# Nanobody design against a HEAT repeat protein

The target was a HEAT repeat domain-containing protein from Bacillota.

Target sequence: MELIQEYLSLVTDVVFPKEFSEKAYFADFSKEHNRKVTRMRKIAAEIEQKYPELKSEFCKMLSHENAGVRIWVAHHVLEVMNCDKSYRKAALKEIRNQARTDKTANGFGEKVWLKEWYKSHPKDRWI

Starting nanobody, numbered sequentially along its chain: QVQLVESGGGLVQPGRSLRLSCAASGYTISNINMAWYRQAPGKQRELVASILGDDTTIYADSVKGRFTISRDNGKNTVYLQMNSLKPEDTAVYYCNVWWGRYWGQGTQVTVSS

Every structure and binding outcome described here was computed rather than measured.

## The CDR2 and CDR3 loops

The first step was p.Thr56Asn, in the binder's CDR2, where threonine only grazed the target's Lys119. Against the target, the change made for an unchanged predicted binder and was not kept. Asparagine found no lasting partner, although the binder's Trp98 gained a hydrogen bond to the backbone of target Gly109. Position 56 probably contributed little with either small polar residue.

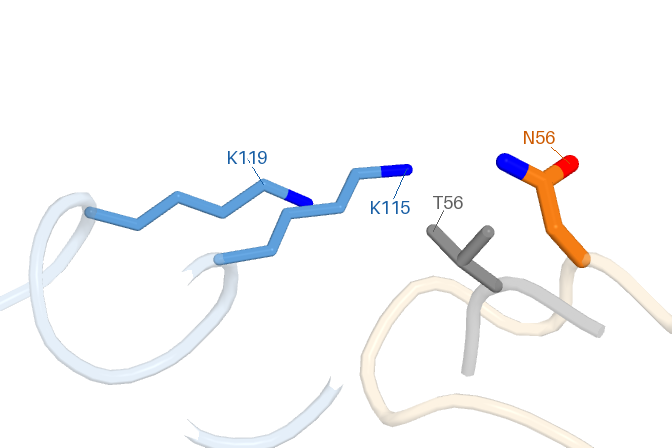
p.Thr56Asn near target Lys115 and Lys119, with the old side chain gray, the new one orange and target residues blue. Here and below, any dashes link polar atoms that lie close in one sampled model; only those that persist from model to model count as bonds in the text.

Next came p.Gly100Pro in CDR3, where glycine made faint contact with the target's Trp72. In silico, the variant's affinity improved greatly over the starting design, and it became the best design so far. Proline packed against target Val37. Nearby, the binder's Trp98 gained contact with target Phe108, while its Trp99 settled against target Trp72 and hydrogen-bonded to His75. Glycine leaves a backbone flexible and proline restricts it, so the ring may have held the loop in a shape that suited its neighbors.

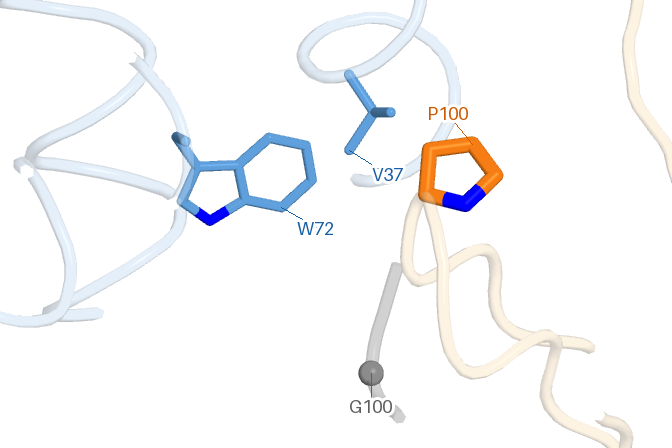
p.Gly100Pro with target Val37 and Trp72, the old binder laid onto the new pose.

The change p.Trp99Tyr replaced a CDR3 tryptophan that lay against the target's Trp72, His75 and Trp113 and hydrogen-bonded to His75 and Glu79. What it produced was weaker predicted binding, so tryptophan stayed. Tyrosine rested on His75 and Glu79 but lost the hydrogen bonds and the contact with both target tryptophans. Its single ring seemed a poor substitute for the broader indole.

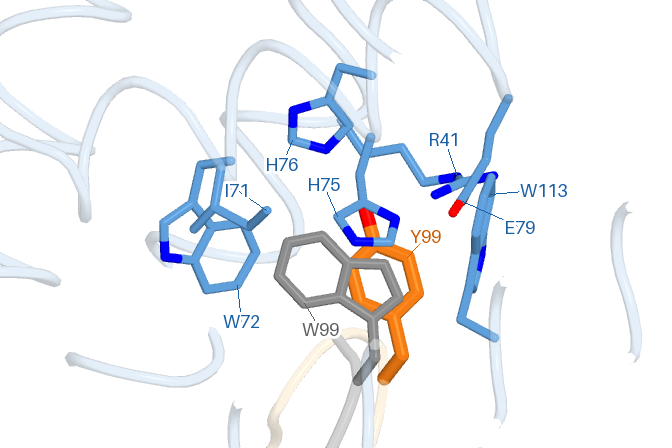
p.Trp99Tyr among target residues including Trp72, His75, Glu79 and Trp113.

In CDR2, p.Ile58Glu removed an isoleucine that leaned on the target's Phe108. Predicted affinity increased relative to the best design so far, and Glu58 was carried forward. Glutamate hardly reached Phe108, so the contacts did not explain the gain. A polar residue may simply have been more comfortable at this edge of the interface.

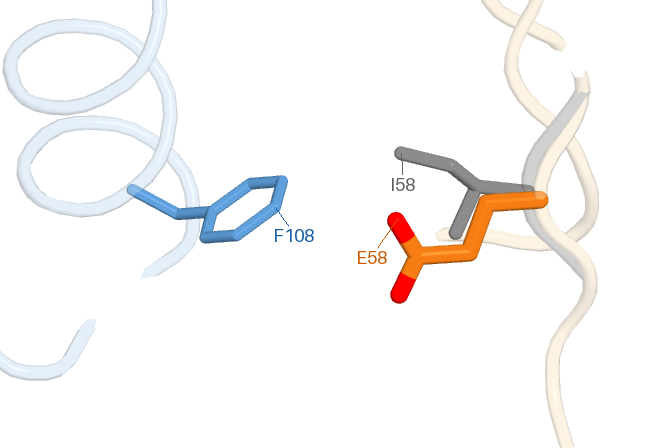
p.Ile58Glu beside target Phe108, the old binder laid onto the new pose.

## CDR3 positions 98, 99 and 102

With p.Trp99Ser, the binder gave up the indole that now touched the target's Trp72, His75 and Trp113 and hydrogen-bonded to Glu79. The change amounted to a large downgrade to predicted binding and was dropped. Serine kept a hydrogen bond to Glu79 but none of the packing, and the binder's Arg101 lost touch with target Asn106. Evidently that bond could not make up for the missing aromatic surface.

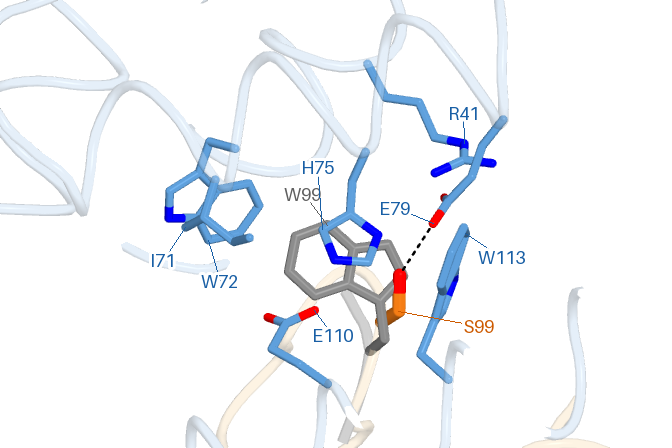
p.Trp99Ser with target Trp72, His75, Glu79, Trp113 and their neighbors.

The next step, p.Tyr102Ser, altered a CDR3 tyrosine that rested on the target's Asn34 and Val37 and hydrogen-bonded to Thr38. It made for a far worse predicted binder than the best design so far and was discarded. The variant could not be placed reliably on the target, so its contacts were unknown. Serine has a hydroxyl but lacks the ring and its reach, and losing these plausibly removed an anchor.

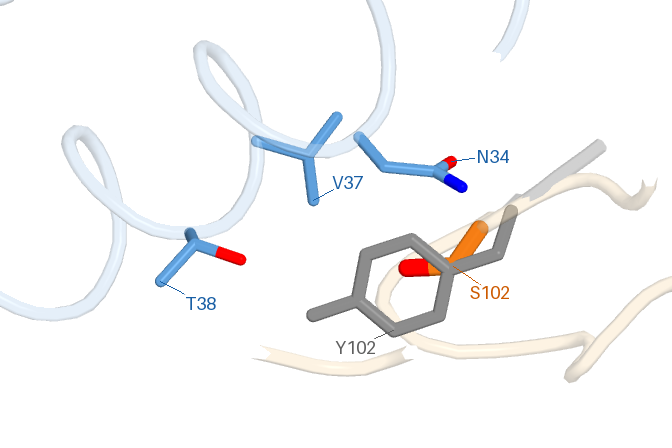
p.Tyr102Ser with target Asn34, Val37 and Thr38.

The change p.Trp98Val shrank a CDR3 side chain that lay against the target's Phe108 and Val112. In silico, affinity improved, and this variant took over as the best design so far. Valine sat against target Gly109 and Val112. Elsewhere, the binder's Ser50 met target Phe108, and its framework Gln105 met target Phe26. Because a glycine lets a partner come close to a helix, a compact residue opposite Gly109 may have allowed the whole binder to seat more snugly.

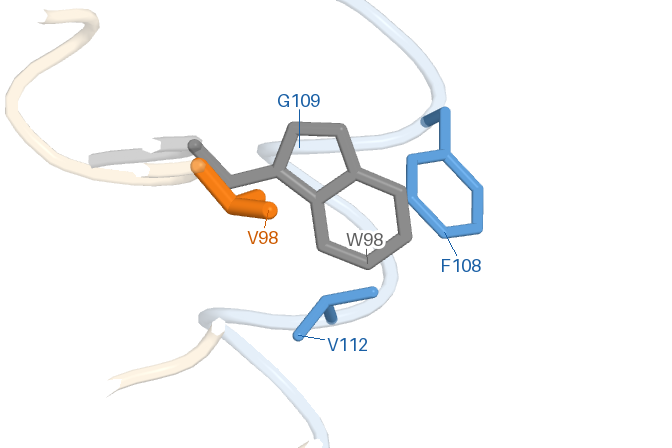
p.Trp98Val facing target Phe108, Gly109 and Val112.

At the same position, p.Val98Tyr put a ring in place of the valine touching the target's Gly109 and Val112. The result was weaker predicted binding, and valine remained. Tyrosine kept those contacts and added Phe108, but the binder's Ser50 lost its own contact with that target residue. Like tryptophan, it was probably too bulky here, even though it touched more of the target.

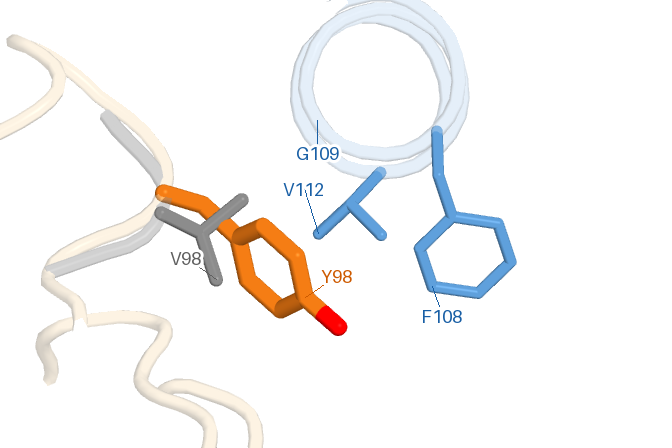
p.Val98Tyr facing target Phe108, Gly109 and Val112.

Then p.Tyr102Arg exchanged the tyrosine that packed on the target's Asn34 and Val37 and hydrogen-bonded to Thr38. With the best design so far as reference, computed affinity decreased sharply, and the change was set aside. Arginine reproduced all those contacts. The binder's Gln1 also reached target Arg35, and its Trp103 gained a backbone hydrogen bond to target Ser30. The contacts therefore did not account for the loss, though both the serine and arginine results fitted a preference for a rigid, uncharged ring.

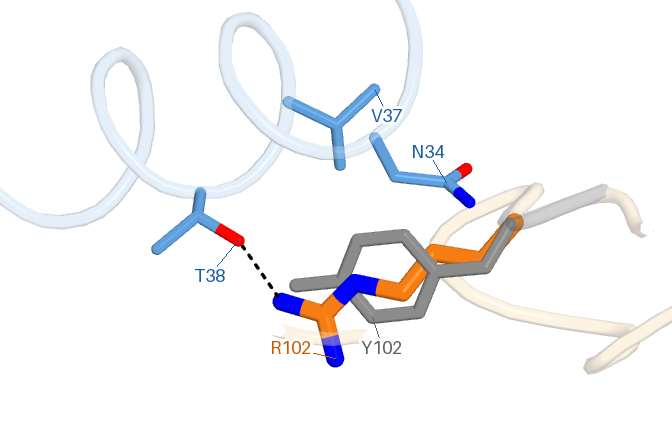
p.Tyr102Arg with target Asn34, Val37 and Thr38.

The change p.Val98Ile added one carbon to the side chain facing the target's Gly109 and Val112. It was a neutral change for predicted binding, so valine was retained. Isoleucine touched the same residues. The site appeared to accept either branched aliphatic residue more readily than an aromatic one.

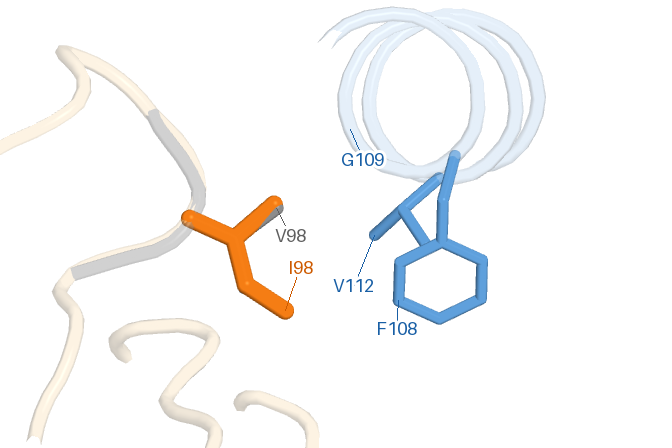
p.Val98Ile facing target Phe108, Gly109 and Val112.

## Position 58 and the middle of CDR3

Back in CDR2, p.Glu58Ser replaced a glutamate that by now had no stable contact with the target. The change made for an essentially unchanged predicted binder, and Glu58 stayed. Serine had no stable partner either. This suggested that the earlier gain came from replacing isoleucine with something polar, with no need for a negative charge.

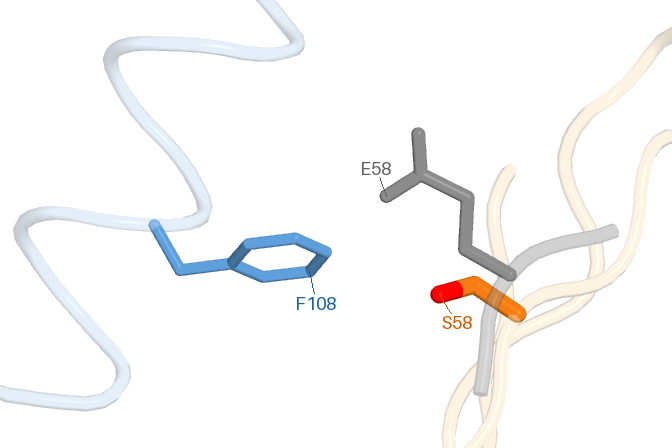
p.Glu58Ser near target Phe108.

In CDR3, p.Pro100Leu removed the ring that sat on the target's Val37. In silico, affinity declined steeply relative to the best design so far, which kept its proline. Leucine lay against target Arg41 instead. The binder's Gln105 left target Phe26, its Asp54 came near the like charge of target Glu116, and its Glu58 formed a salt bridge with target Lys115. Such scattered effects suggested a shifted pose. Neither glycine nor leucine restrains a backbone as proline does, which could explain why both fared worse.

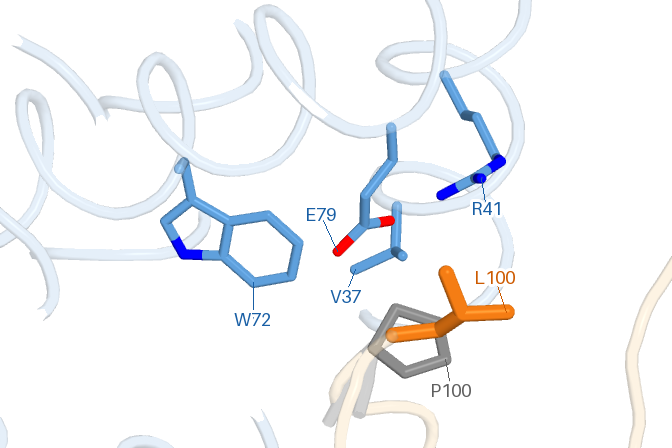
p.Pro100Leu with target Val37, Arg41, Trp72 and Glu79.

The change p.Arg101Gly deleted a CDR3 side chain that packed on the target's Trp72 and Asn106 and formed a salt bridge with Glu110, while its backbone hydrogen-bonded to His33. It produced much weaker predicted binding and was not adopted. Only the backbone bond survived, and the binder's Pro100 came off target Val37. New links from binder Glu58 to target Lys115 and from binder Trp99 to target His75 did not compensate. The loss of arginine's packing and charge, perhaps with a looser loop, was the likely cause.

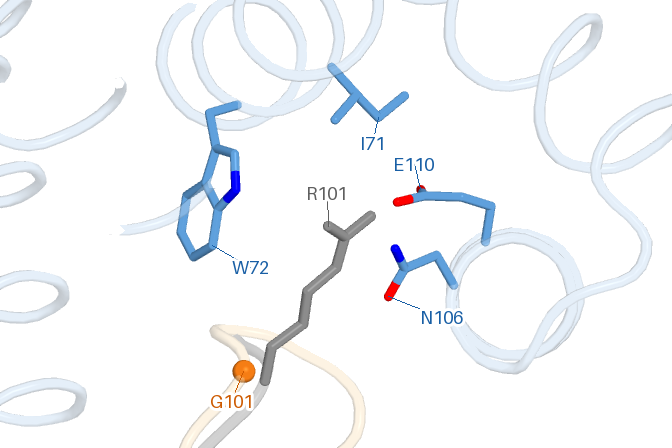
p.Arg101Gly with target Ile71, Trp72, Asn106 and Glu110.

Next, p.Trp99Phe replaced the tryptophan that contacted the target's Trp72, His75 and Trp113 and hydrogen-bonded to Glu79. Predicted affinity decreased against the best design so far, and Trp99 was kept. Phenylalanine touched all of these residues but could not donate the hydrogen bond, and the binder's Gln105 lost target Phe26. Taken with tyrosine and serine, this implied that the site favored a broad ring and a hydrogen-bond donor together.

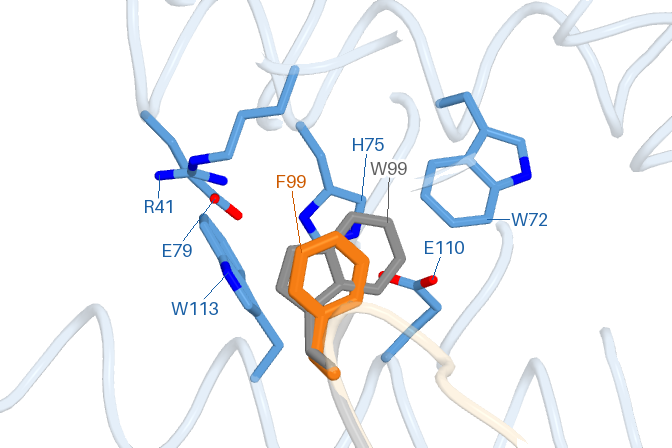
p.Trp99Phe among target residues including Trp72, His75, Glu79 and Trp113.

The change p.Arg101Lys conserved the positive charge of the residue that bridged to the target's Glu110, packed on Trp72 and Asn106, and bonded through its backbone to His33. It was a downgrade to predicted binding, though milder than glycine, and arginine stayed. Lysine kept the salt bridge, the backbone bond and the Trp72 contact, and now hydrogen-bonded to Asn106. The binder's Trp99 also packed on target Glu79. With so much preserved, the cause was unclear, but arginine's flat guanidinium group may have fitted beside Trp72 better than an amine did.

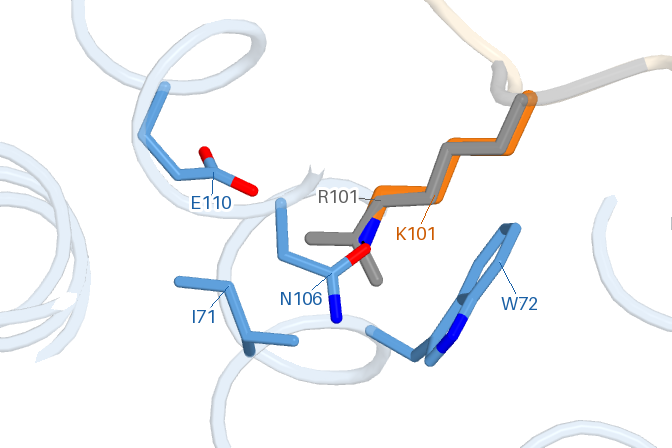
p.Arg101Lys with target Ile71, Trp72, Asn106 and Glu110.

## CDR2 beside target Glu116 and Lys119

In CDR2, p.Asp54Asn neutralized an aspartate that formed a salt bridge with the target's Lys119. Against the target, it made for a binder predicted to match the best design so far, and it was not taken up. Asparagine only brushed Lys119. The salt bridge seemed to be worth little, as is common for charge pairs exposed to water.

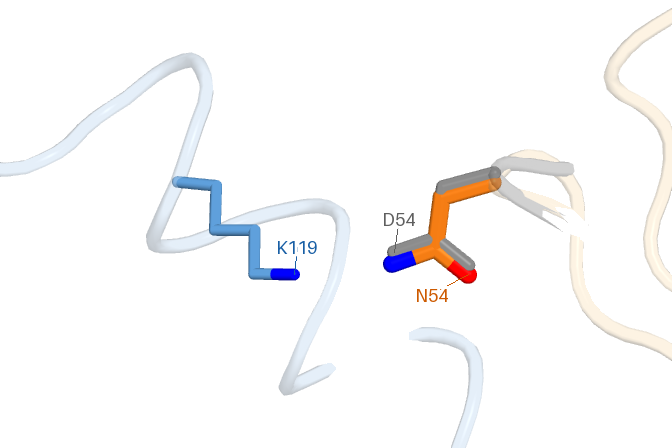
p.Asp54Asn beside target Lys119.

The neighboring change, p.Gly53Lys, added a side chain where glycine had scarcely touched the target's Glu116. In silico, affinity was on par with the best design so far, so glycine remained. Lysine lay against Glu116 without forming a salt bridge. This part of the rim apparently had room for a long side chain but offered little in return.

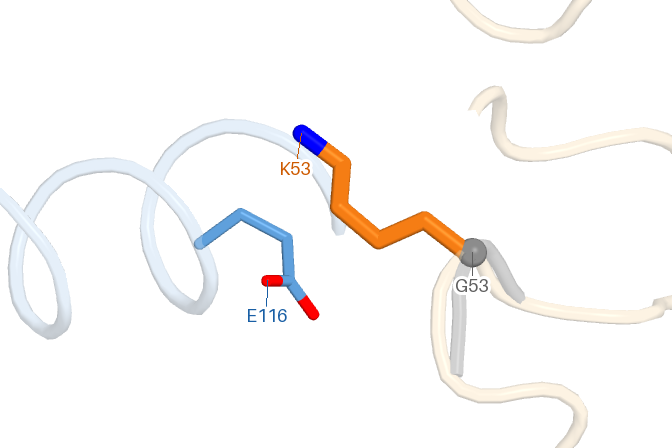
p.Gly53Lys beside target Glu116.

## The interface as a whole

The best design overall carried p.Ile58Glu + p.Trp98Val + p.Gly100Pro. It was predicted to bind far better than the starting nanobody, with a confidently modelled interface.

Final sequence: QVQLVESGGGLVQPGRSLRLSCAASGYTISNINMAWYRQAPGKQRELVASILGDDTTEYADSVKGRFTISRDNGKNTVYLQMNSLKPEDTAVYYCNVVWPRYWGQGTQVTVSS

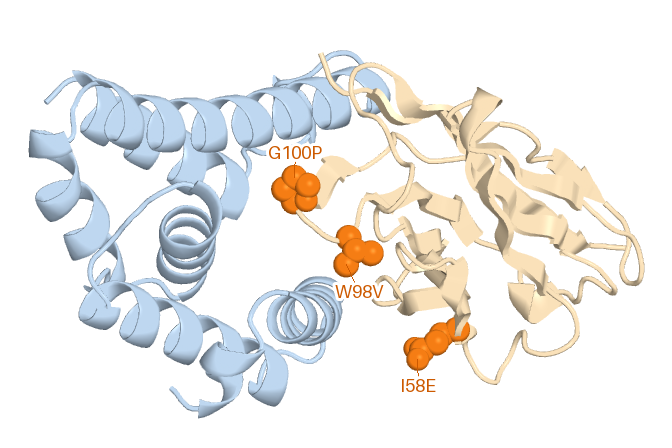
The whole final complex, with the target pale blue, the binder pale orange and side chains that differ from the start as orange spheres.

The predictions favored a binder whose CDR3 positions 98 to 102 carried the interface across the target's helices. Position 98 did best with valine or isoleucine against target Gly109 and Val112. Position 99 called for tryptophan, covering target Trp72, His75 and Trp113 and bonding to Glu79. Proline was preferred at 100, beside target Val37, and arginine at 101, along target Trp72 and paired with Glu110. Position 102 called for tyrosine against target Asn34, Val37 and Thr38.

The binder's framework added contacts with target Phe26, Ala105 and Phe108, though no step tested those positions. In CDR2, positions 53, 54 and 56 tolerated the changes tried, and position 58 favored glutamate or serine over isoleucine.

The predictions argued against aromatic bulk at 98, smaller residues at 99, and giving up the proline, arginine or tyrosine at 100 to 102, even for a replacement that kept the same charge or touched the same target residues.